# Designing a minibinder against UreE

The target is urease accessory protein UreE from Betaproteobacteria.

Target sequence: MQIATHLAPRHTEATEAVELSFDQREKSRLRATLLNGEAFGIQLRIGTMLSHGDKLALPDGRIVGVIAAQESLHEVRAASATALAKIAYHVGNRHVPLQIESDYLLMLPDHVLKAMVEGLGGTVSAVTRGFQPESGAYGHSHVHHSHDDEGHGGRIHDGLQPRTQDR

Starting binder sequence: SDEAELEVQIQPGETREVQVADRRVRVRLYYLGQDEDGREEYYLVIQLPSGRARIVPVEVDPENFRVRARVSRSFLRRR

All structures and binding changes here are computed predictions, not measurements.

## Design 1

The starting binder is the first parent, the design to beat. Its Gln34 rests against target Tyr104, and its Ala53 pairs backbones with target Thr15 and Glu16. In what direction, if any, would mutating glutamine 34 to methionine and alanine 53 to asparagine move binding?

Result: Downward, in the prediction, so the parent stays. The variant has no reliable modelled placement, and neither mutation can be blamed individually.

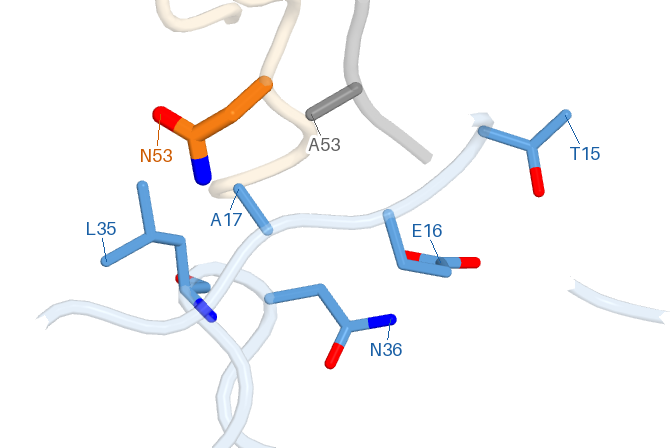
Alanine 53 to asparagine near target Thr15 and Glu16, with the old side chain gray, the new one orange and target residues blue. Each close-up shows one of several predicted models, with close polar atoms joined by dashes; only those that persist from model to model count as bonds in the text.

## Design 2

Binder Gln47 hydrogen-bonds to the backbone of target Leu35. Would glutamine 47 to leucine be considered an affinity-maturing change?

Result: No, it erodes predicted affinity and is dropped. No convincing complex emerges. Leucine's side chain cannot form that hydrogen bond, which may matter in this parent.

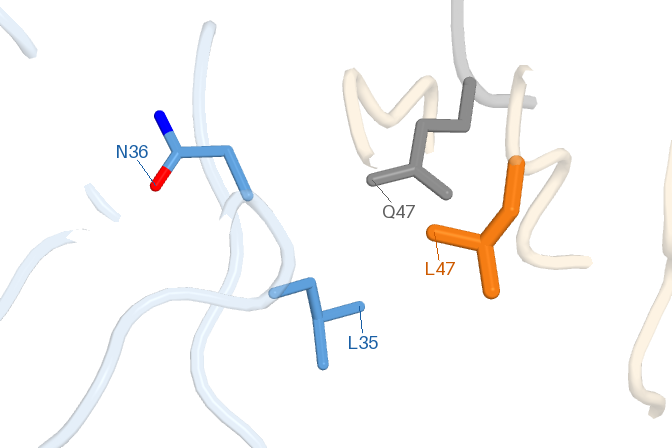
Glutamine 47 to leucine beside target Leu35 and Asn36.

## Design 3

This design mutates glutamine 47 to asparagine, arginine 52 to leucine and arginine 54 to tyrosine. The glutamine bonds to target Leu35, while the arginines form salt bridges with target Glu16 and Glu13, respectively. Which binds more strongly, variant or parent?

Result: The parent is predicted to bind more strongly, and stays. The variant's position is uncertain. Losing positive charges opposite the target's glutamates is a plausible cost, though the shorter side chain at 47 could contribute.

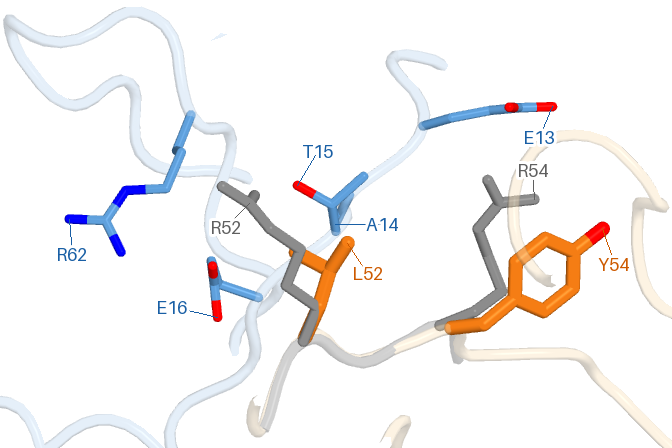
Arginine 52 to leucine and arginine 54 to tyrosine, overlaid on the parent's pose near target Glu13 and Glu16.

## Design 4

On the binder's third strand, Tyr31 lies against target Arg129 and Leu32 against target His52, while Arg26 has no lasting contact. What would you expect from arginine 26 to lysine, tyrosine 31 to glutamine and leucine 32 to asparagine?

Result: Expect much stronger binding. This design becomes the parent.

Binder Gln31 still lies against target Arg129 and now hydrogen-bonds to it, while its backbone bonds to target Gln70 and the backbone of Gly130. Binder Asn32 adds a hydrogen bond to target His52, and the new lysine stays unengaged. Nearby, binder Tyr30 gains contact with target Gln70, and binder Gln34 with target Glu101 and Ser102. The amides probably suit this polar surface and help seat the whole strand, although no single mutation can take the credit.

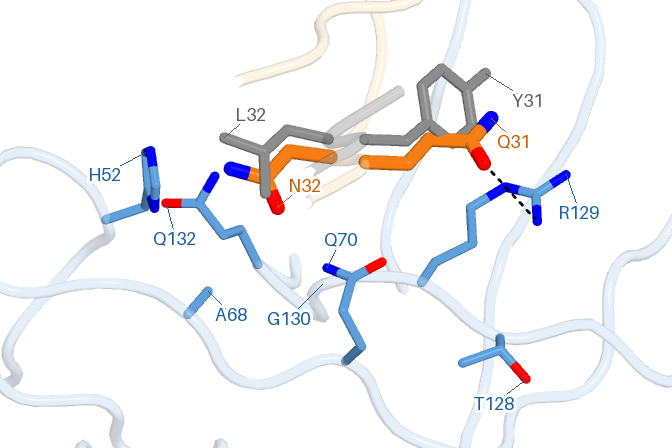
Tyrosine 31 to glutamine and leucine 32 to asparagine among target His52, Gln70, Arg129 and Gly130.

## Design 5

Binder Asn32 hydrogen-bonds to target His52. Binder Gln34 bonds to the target loop of Glu101, Ser102 and Asp103 and touches Tyr104 beside it. Does mutating asparagine 32 to leucine and glutamine 34 to arginine sacrifice binding strength?

Result: Yes, predicted strength is sacrificed, and the parent stays. The leucine touches target His52 and Gly130 without a hydrogen bond. The arginine forms a salt bridge with target Asp103 but loses the bonds to Ser102. The new charge pair apparently cannot repay the lost hydrogen bonding.

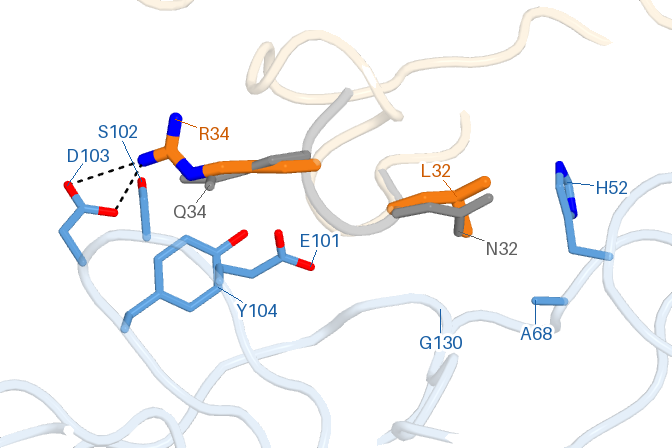
Asparagine 32 to leucine and glutamine 34 to arginine with target His52, Ser102 and Asp103.

## Design 6

Binder Glu40 hydrogen-bonds to target Tyr104, binder Gln47 bonds to target Leu35, and binder Arg54 pairs with target Glu13. Which way, if any, would glutamate 40 to arginine, glutamine 47 to asparagine and arginine 54 to histidine move binding?

Result: Sharply downward, by prediction, so none is kept. No dependable bound arrangement is found. Disturbing separate polar attachments together may explain the large loss.

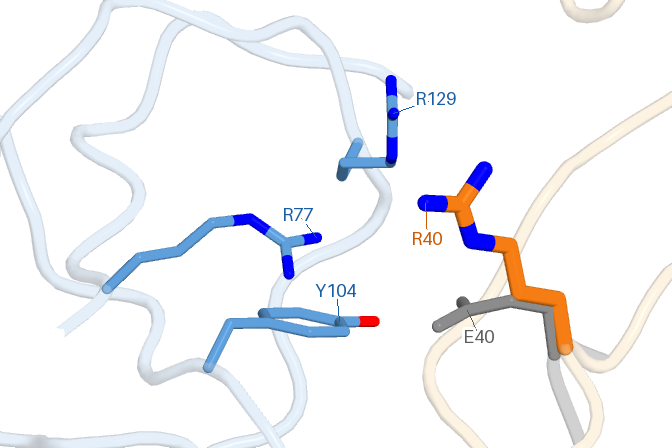
Glutamate 40 to arginine near target Arg77, Tyr104 and Arg129.

## Design 7

Binder Gln34 hydrogen-bonds along target residues 101 to 103 and leans on target Tyr104. Would glutamine 34 to valine, alone, mature affinity?

Result: No, it severely erodes computed affinity and is discarded. Valine keeps only a touch on target Glu101. Binder Asn32 gains bonds to the target backbone, but binder Gln31 loses its bond to target Gln70, and binder Glu40 no longer rests on target Tyr104. Short, nonpolar valine seems to lack both the reach and the hydrogen-bonding groups this loop favors.

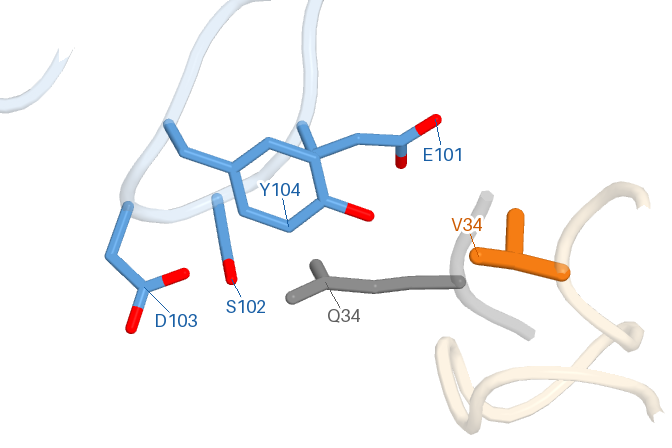
Glutamine 34 to valine facing target Glu101, Ser102, Asp103 and Tyr104.

## Design 8

Glu3, on the binder's first strand, makes no persistent contact with the target. Rank glutamate 3 to tyrosine against the parent: which binds more strongly?

Result: Neither; they look equivalent in the prediction, and the parent stays. Tyrosine does not engage the target either, which probably explains the tie.

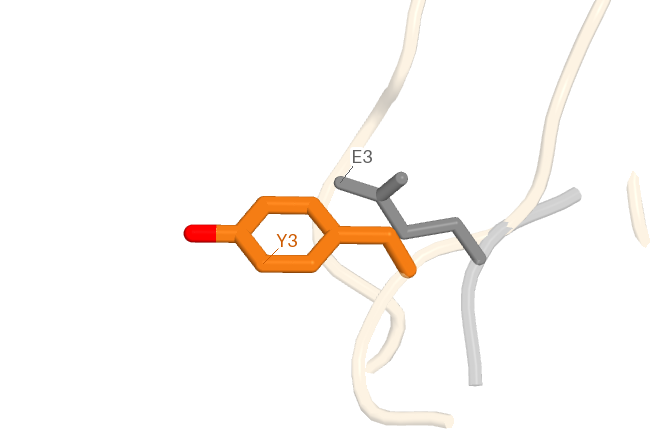
Glutamate 3 to tyrosine, with no target residue close enough to draw.

## Design 9

Binder Tyr30 hydrogen-bonds to target Glu19 and lies against Ile67 and Gln70 of the target. Binder Val45 also meets that isoleucine, while binder Leu29 grazes target Gln70. What would you expect from leucine 29 to histidine, tyrosine 30 to glutamine and valine 45 to phenylalanine?

Result: Expect far weaker binding; the parent stays. The variant cannot be placed with confidence. Removing the tyrosine ring while enlarging residue 45 may spoil the fit around target Ile67.

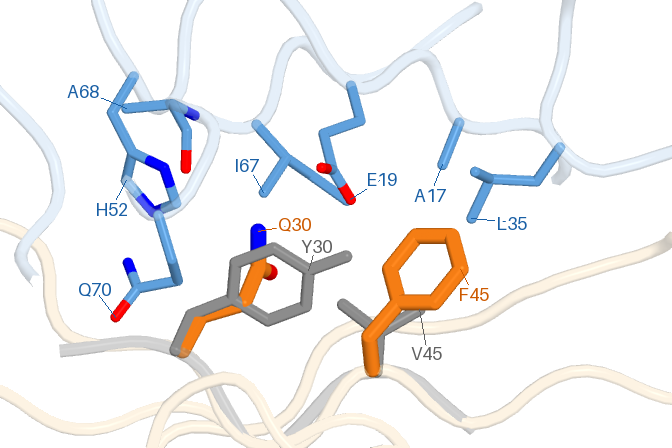
Tyrosine 30 to glutamine and valine 45 to phenylalanine, overlaid on the parent's pose near target Glu19 and Ile67.

## Design 10

Binder Gly33 only brushes target Gln99, Glu101 and Tyr104. Does glycine 33 to tryptophan sacrifice binding strength?

Result: Yes, a great deal of predicted strength is lost, so glycine stays. No clear binding mode remains. Glycine probably lets the strand lie close to the target, where a bulky ring would push the neighboring hydrogen bonds apart. Light contact need not mean spare room.

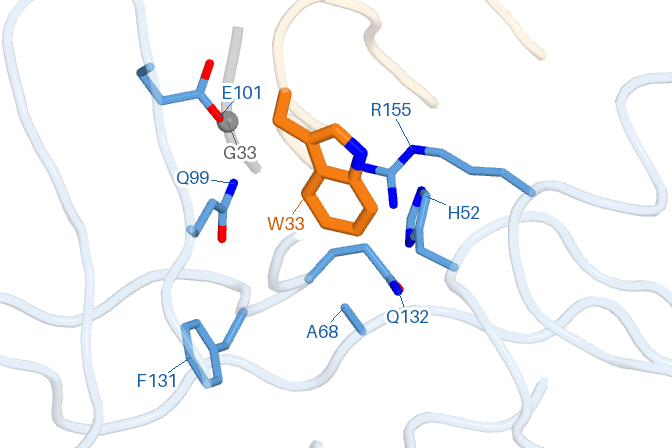
Glycine 33 to tryptophan among target His52, Gln99, Glu101 and Phe131.

## Design 11

Binder Gln34 holds the target loop around Ser102, and binder Ala53 pairs backbones with target Thr15. In what direction, if any, would glutamine 34 to tyrosine and alanine 53 to leucine move binding?

Result: Steeply downward, as modelled, and both are dropped. There is no trustworthy structure to inspect. A rigid ring may be unable to reproduce glutamine's bonds, though the leucine could share the blame.

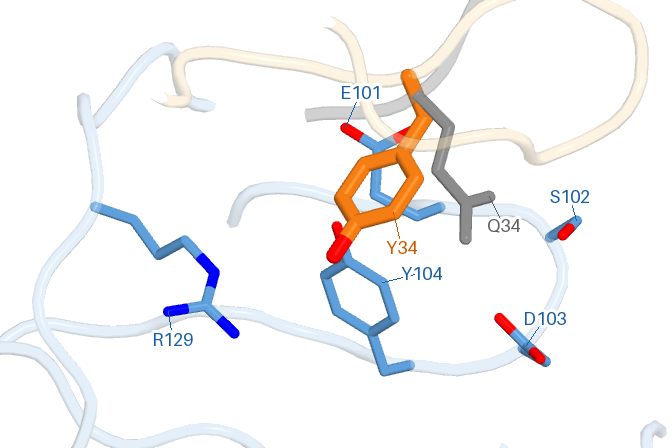
Glutamine 34 to tyrosine, overlaid on the parent's pose beside target Glu101 through Tyr104.

## Design 12

On the binder's fourth strand, Val45 contacts target Ile67, and Gln47 touches target Leu35 and bonds to its backbone. Would valine 45 to alanine with glutamine 47 to leucine count as affinity maturation?

Result: Yes, predicted affinity improves, and this becomes the parent. The leucine sits against target Leu35 without the hydrogen bond, and the alanine just reaches the same residue.

That leucine was unfavorable alone in design 2, so context seems to matter. The smaller alanine may let it settle into a hydrophobic contact, or the mutations from design 4 may make the hydrogen bond dispensable.

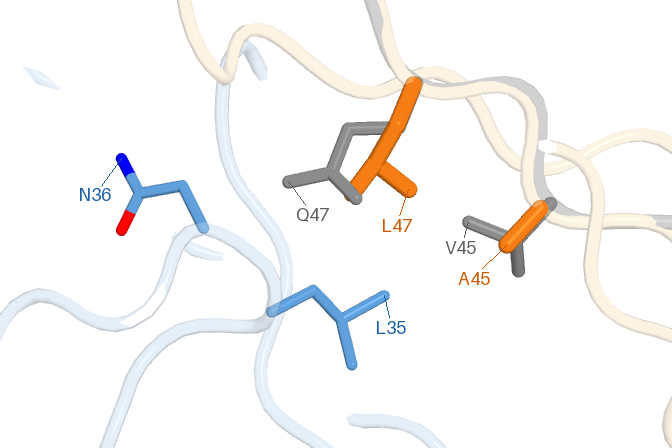
Valine 45 to alanine and glutamine 47 to leucine near target Leu35 and Asn36, with the old binder overlaid on the new pose.

## Design 13

Binder Gln34 still bonds to the target loop around Ser102, binder Ile55 touches target Ile67, and binder Glu36 has no regular partner. Rank glutamine 34 to phenylalanine, glutamate 36 to serine and isoleucine 55 to threonine, together, against the parent: which binds more strongly?

Result: The parent, by a wide predicted margin, so it stays. The variant's placement is unresolved. Likely costs are losing polar bonds at 34 and hydrophobic surface at 55.

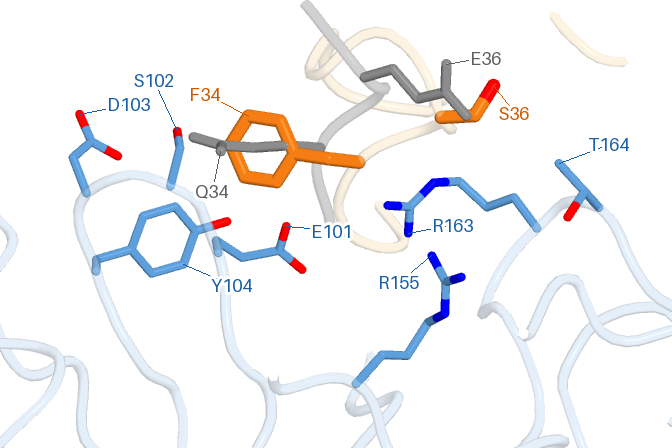
Glutamine 34 to phenylalanine and glutamate 36 to serine near target Glu101 through Tyr104.

## Design 14

Neither Val20, on the binder's second strand, nor Ser74, in its helix, consistently touches the target. What would you expect from valine 20 to alanine and serine 74 to alanine?

Result: Expect roughly unchanged binding; the parent is retained. Both alanines remain out of contact. Binder Asn32 loses its hydrogen bond to target His52, suggesting that this particular bond is not essential.

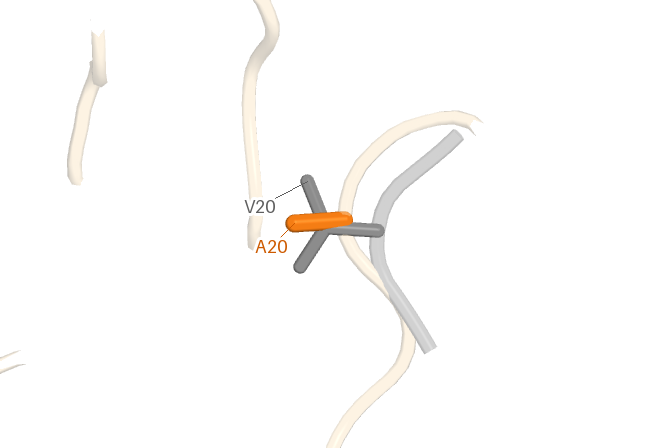
Valine 20 to alanine, with no target residue near enough to show.

## Design 15

Binder Ala4 has no stable target contact, whereas binder Gln34 bonds to target Glu101, Ser102 and Asp103. Does alanine 4 to valine with glutamine 34 to arginine sacrifice strength?

Result: Yes, computed strength falls greatly, and neither is kept. The valine is unengaged. Arginine again forms a salt bridge with target Asp103, but gives up the bonds to target Glu101 and Ser102 and approaches target Arg77. Lost hydrogen bonds and repulsion between like charges probably outweigh the bridge.

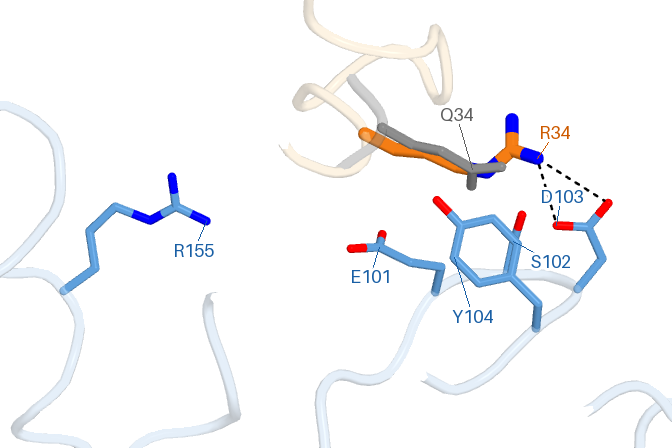
Glutamine 34 to arginine beside target Glu101, Ser102, Asp103 and Tyr104.

## Design 16

Glu41, on the binder's fourth strand, makes no sustained target contact. In what direction, if any, would glutamate 41 to arginine move binding?

Result: Upward, according to the prediction, making this the parent. The arginine has no steady partner either. Elsewhere, binder Asn32 gains contact with target Gly130 and loses its bond to target His52, while binder Ile55 gains contact with target Gly65. These shifts do not clearly explain the gain, though the charge reversal might suit the site's many acidic residues at a distance.

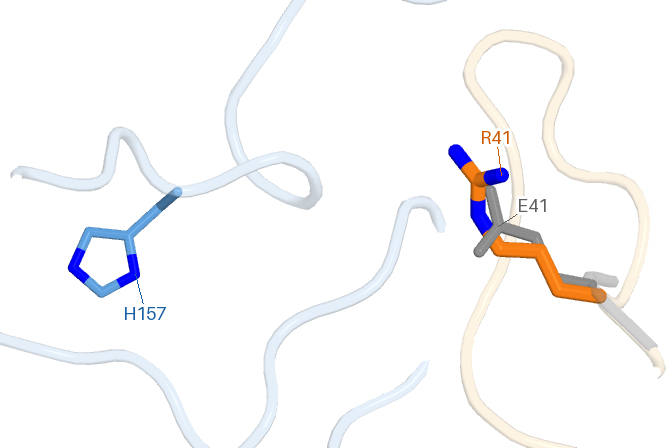
Glutamate 41 to arginine with target His157.

## Design 17

Binder Pro12, in a loop, skims target Gln70, and binder Ile55 nestles against target Ala17, Gly65 and Ile67. Would proline 12 to tyrosine with isoleucine 55 to leucine mature affinity?

Result: No, predicted affinity erodes badly, and the parent stays. The tyrosine reaches target Arg129, while binder Gln31 stops resting on that arginine and loses its bond to target Gln70. The leucine retains only target Ile67. Tyrosine may displace a useful contact, and leucine's different branching may fit less well; their effects cannot be separated.

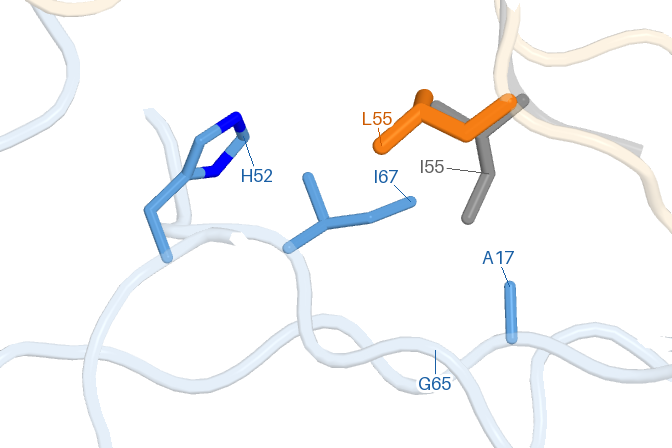
Isoleucine 55 to leucine near target Ala17, Gly65 and Ile67.

## The final design

Design 16 is the best overall, with far stronger predicted binding than the start. It carries arginine 26 to lysine, tyrosine 31 to glutamine, leucine 32 to asparagine, glutamate 41 to arginine, valine 45 to alanine and glutamine 47 to leucine.

Final binder sequence: SDEAELEVQIQPGETREVQVADRRVKVRLYQNGQDEDGRERYYLAILLPSGRARIVPVEVDPENFRVRARVSRSFLRRR

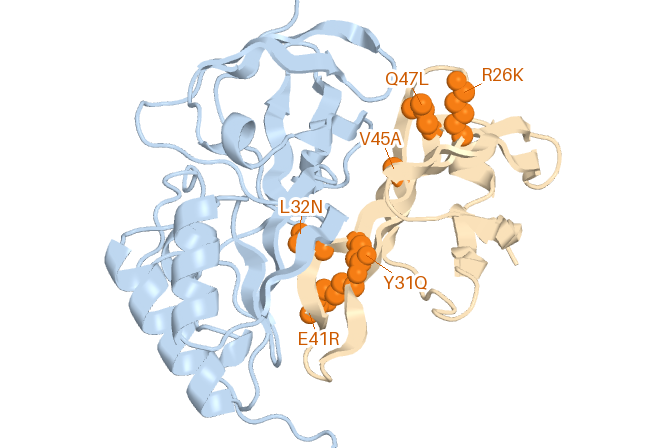
The final complex, with the target pale blue, the binder pale orange and side chains that differ from the start as orange spheres.

## What does this target want from a binder?

The predictions favor a close-fitting, largely polar strand at binder positions 30 to 34. That means tyrosine at 30 for target Glu19 and Ile67, amides at 31 and 32 near target Gln99, Arg129 and Gly130, glycine at 33, and glutamine at 34 for the target loop around Ser102. Every design replacing that glutamine fares worse.

They also favor hydrophobic side chains on the next strands: leucine at 47 against target Leu35, accompanied by alanine at 45, and isoleucine at 55 against target Ile67. At the edges, binder Glu40 bonds to target Tyr104, binder Ala53 pairs backbones with target Thr15, and binder Arg54 meets target Glu13. Arginine is preferred to glutamate at 41 despite lacking a steady contact.

The predictions argue against bulk at 33 and against trading the hydrogen bonds at 34 for a nonpolar contact or a salt bridge. More tentatively, since these mutations came in groups, they discourage enlarging binder Ala53 or replacing binder Tyr30, Arg54 or Ile55.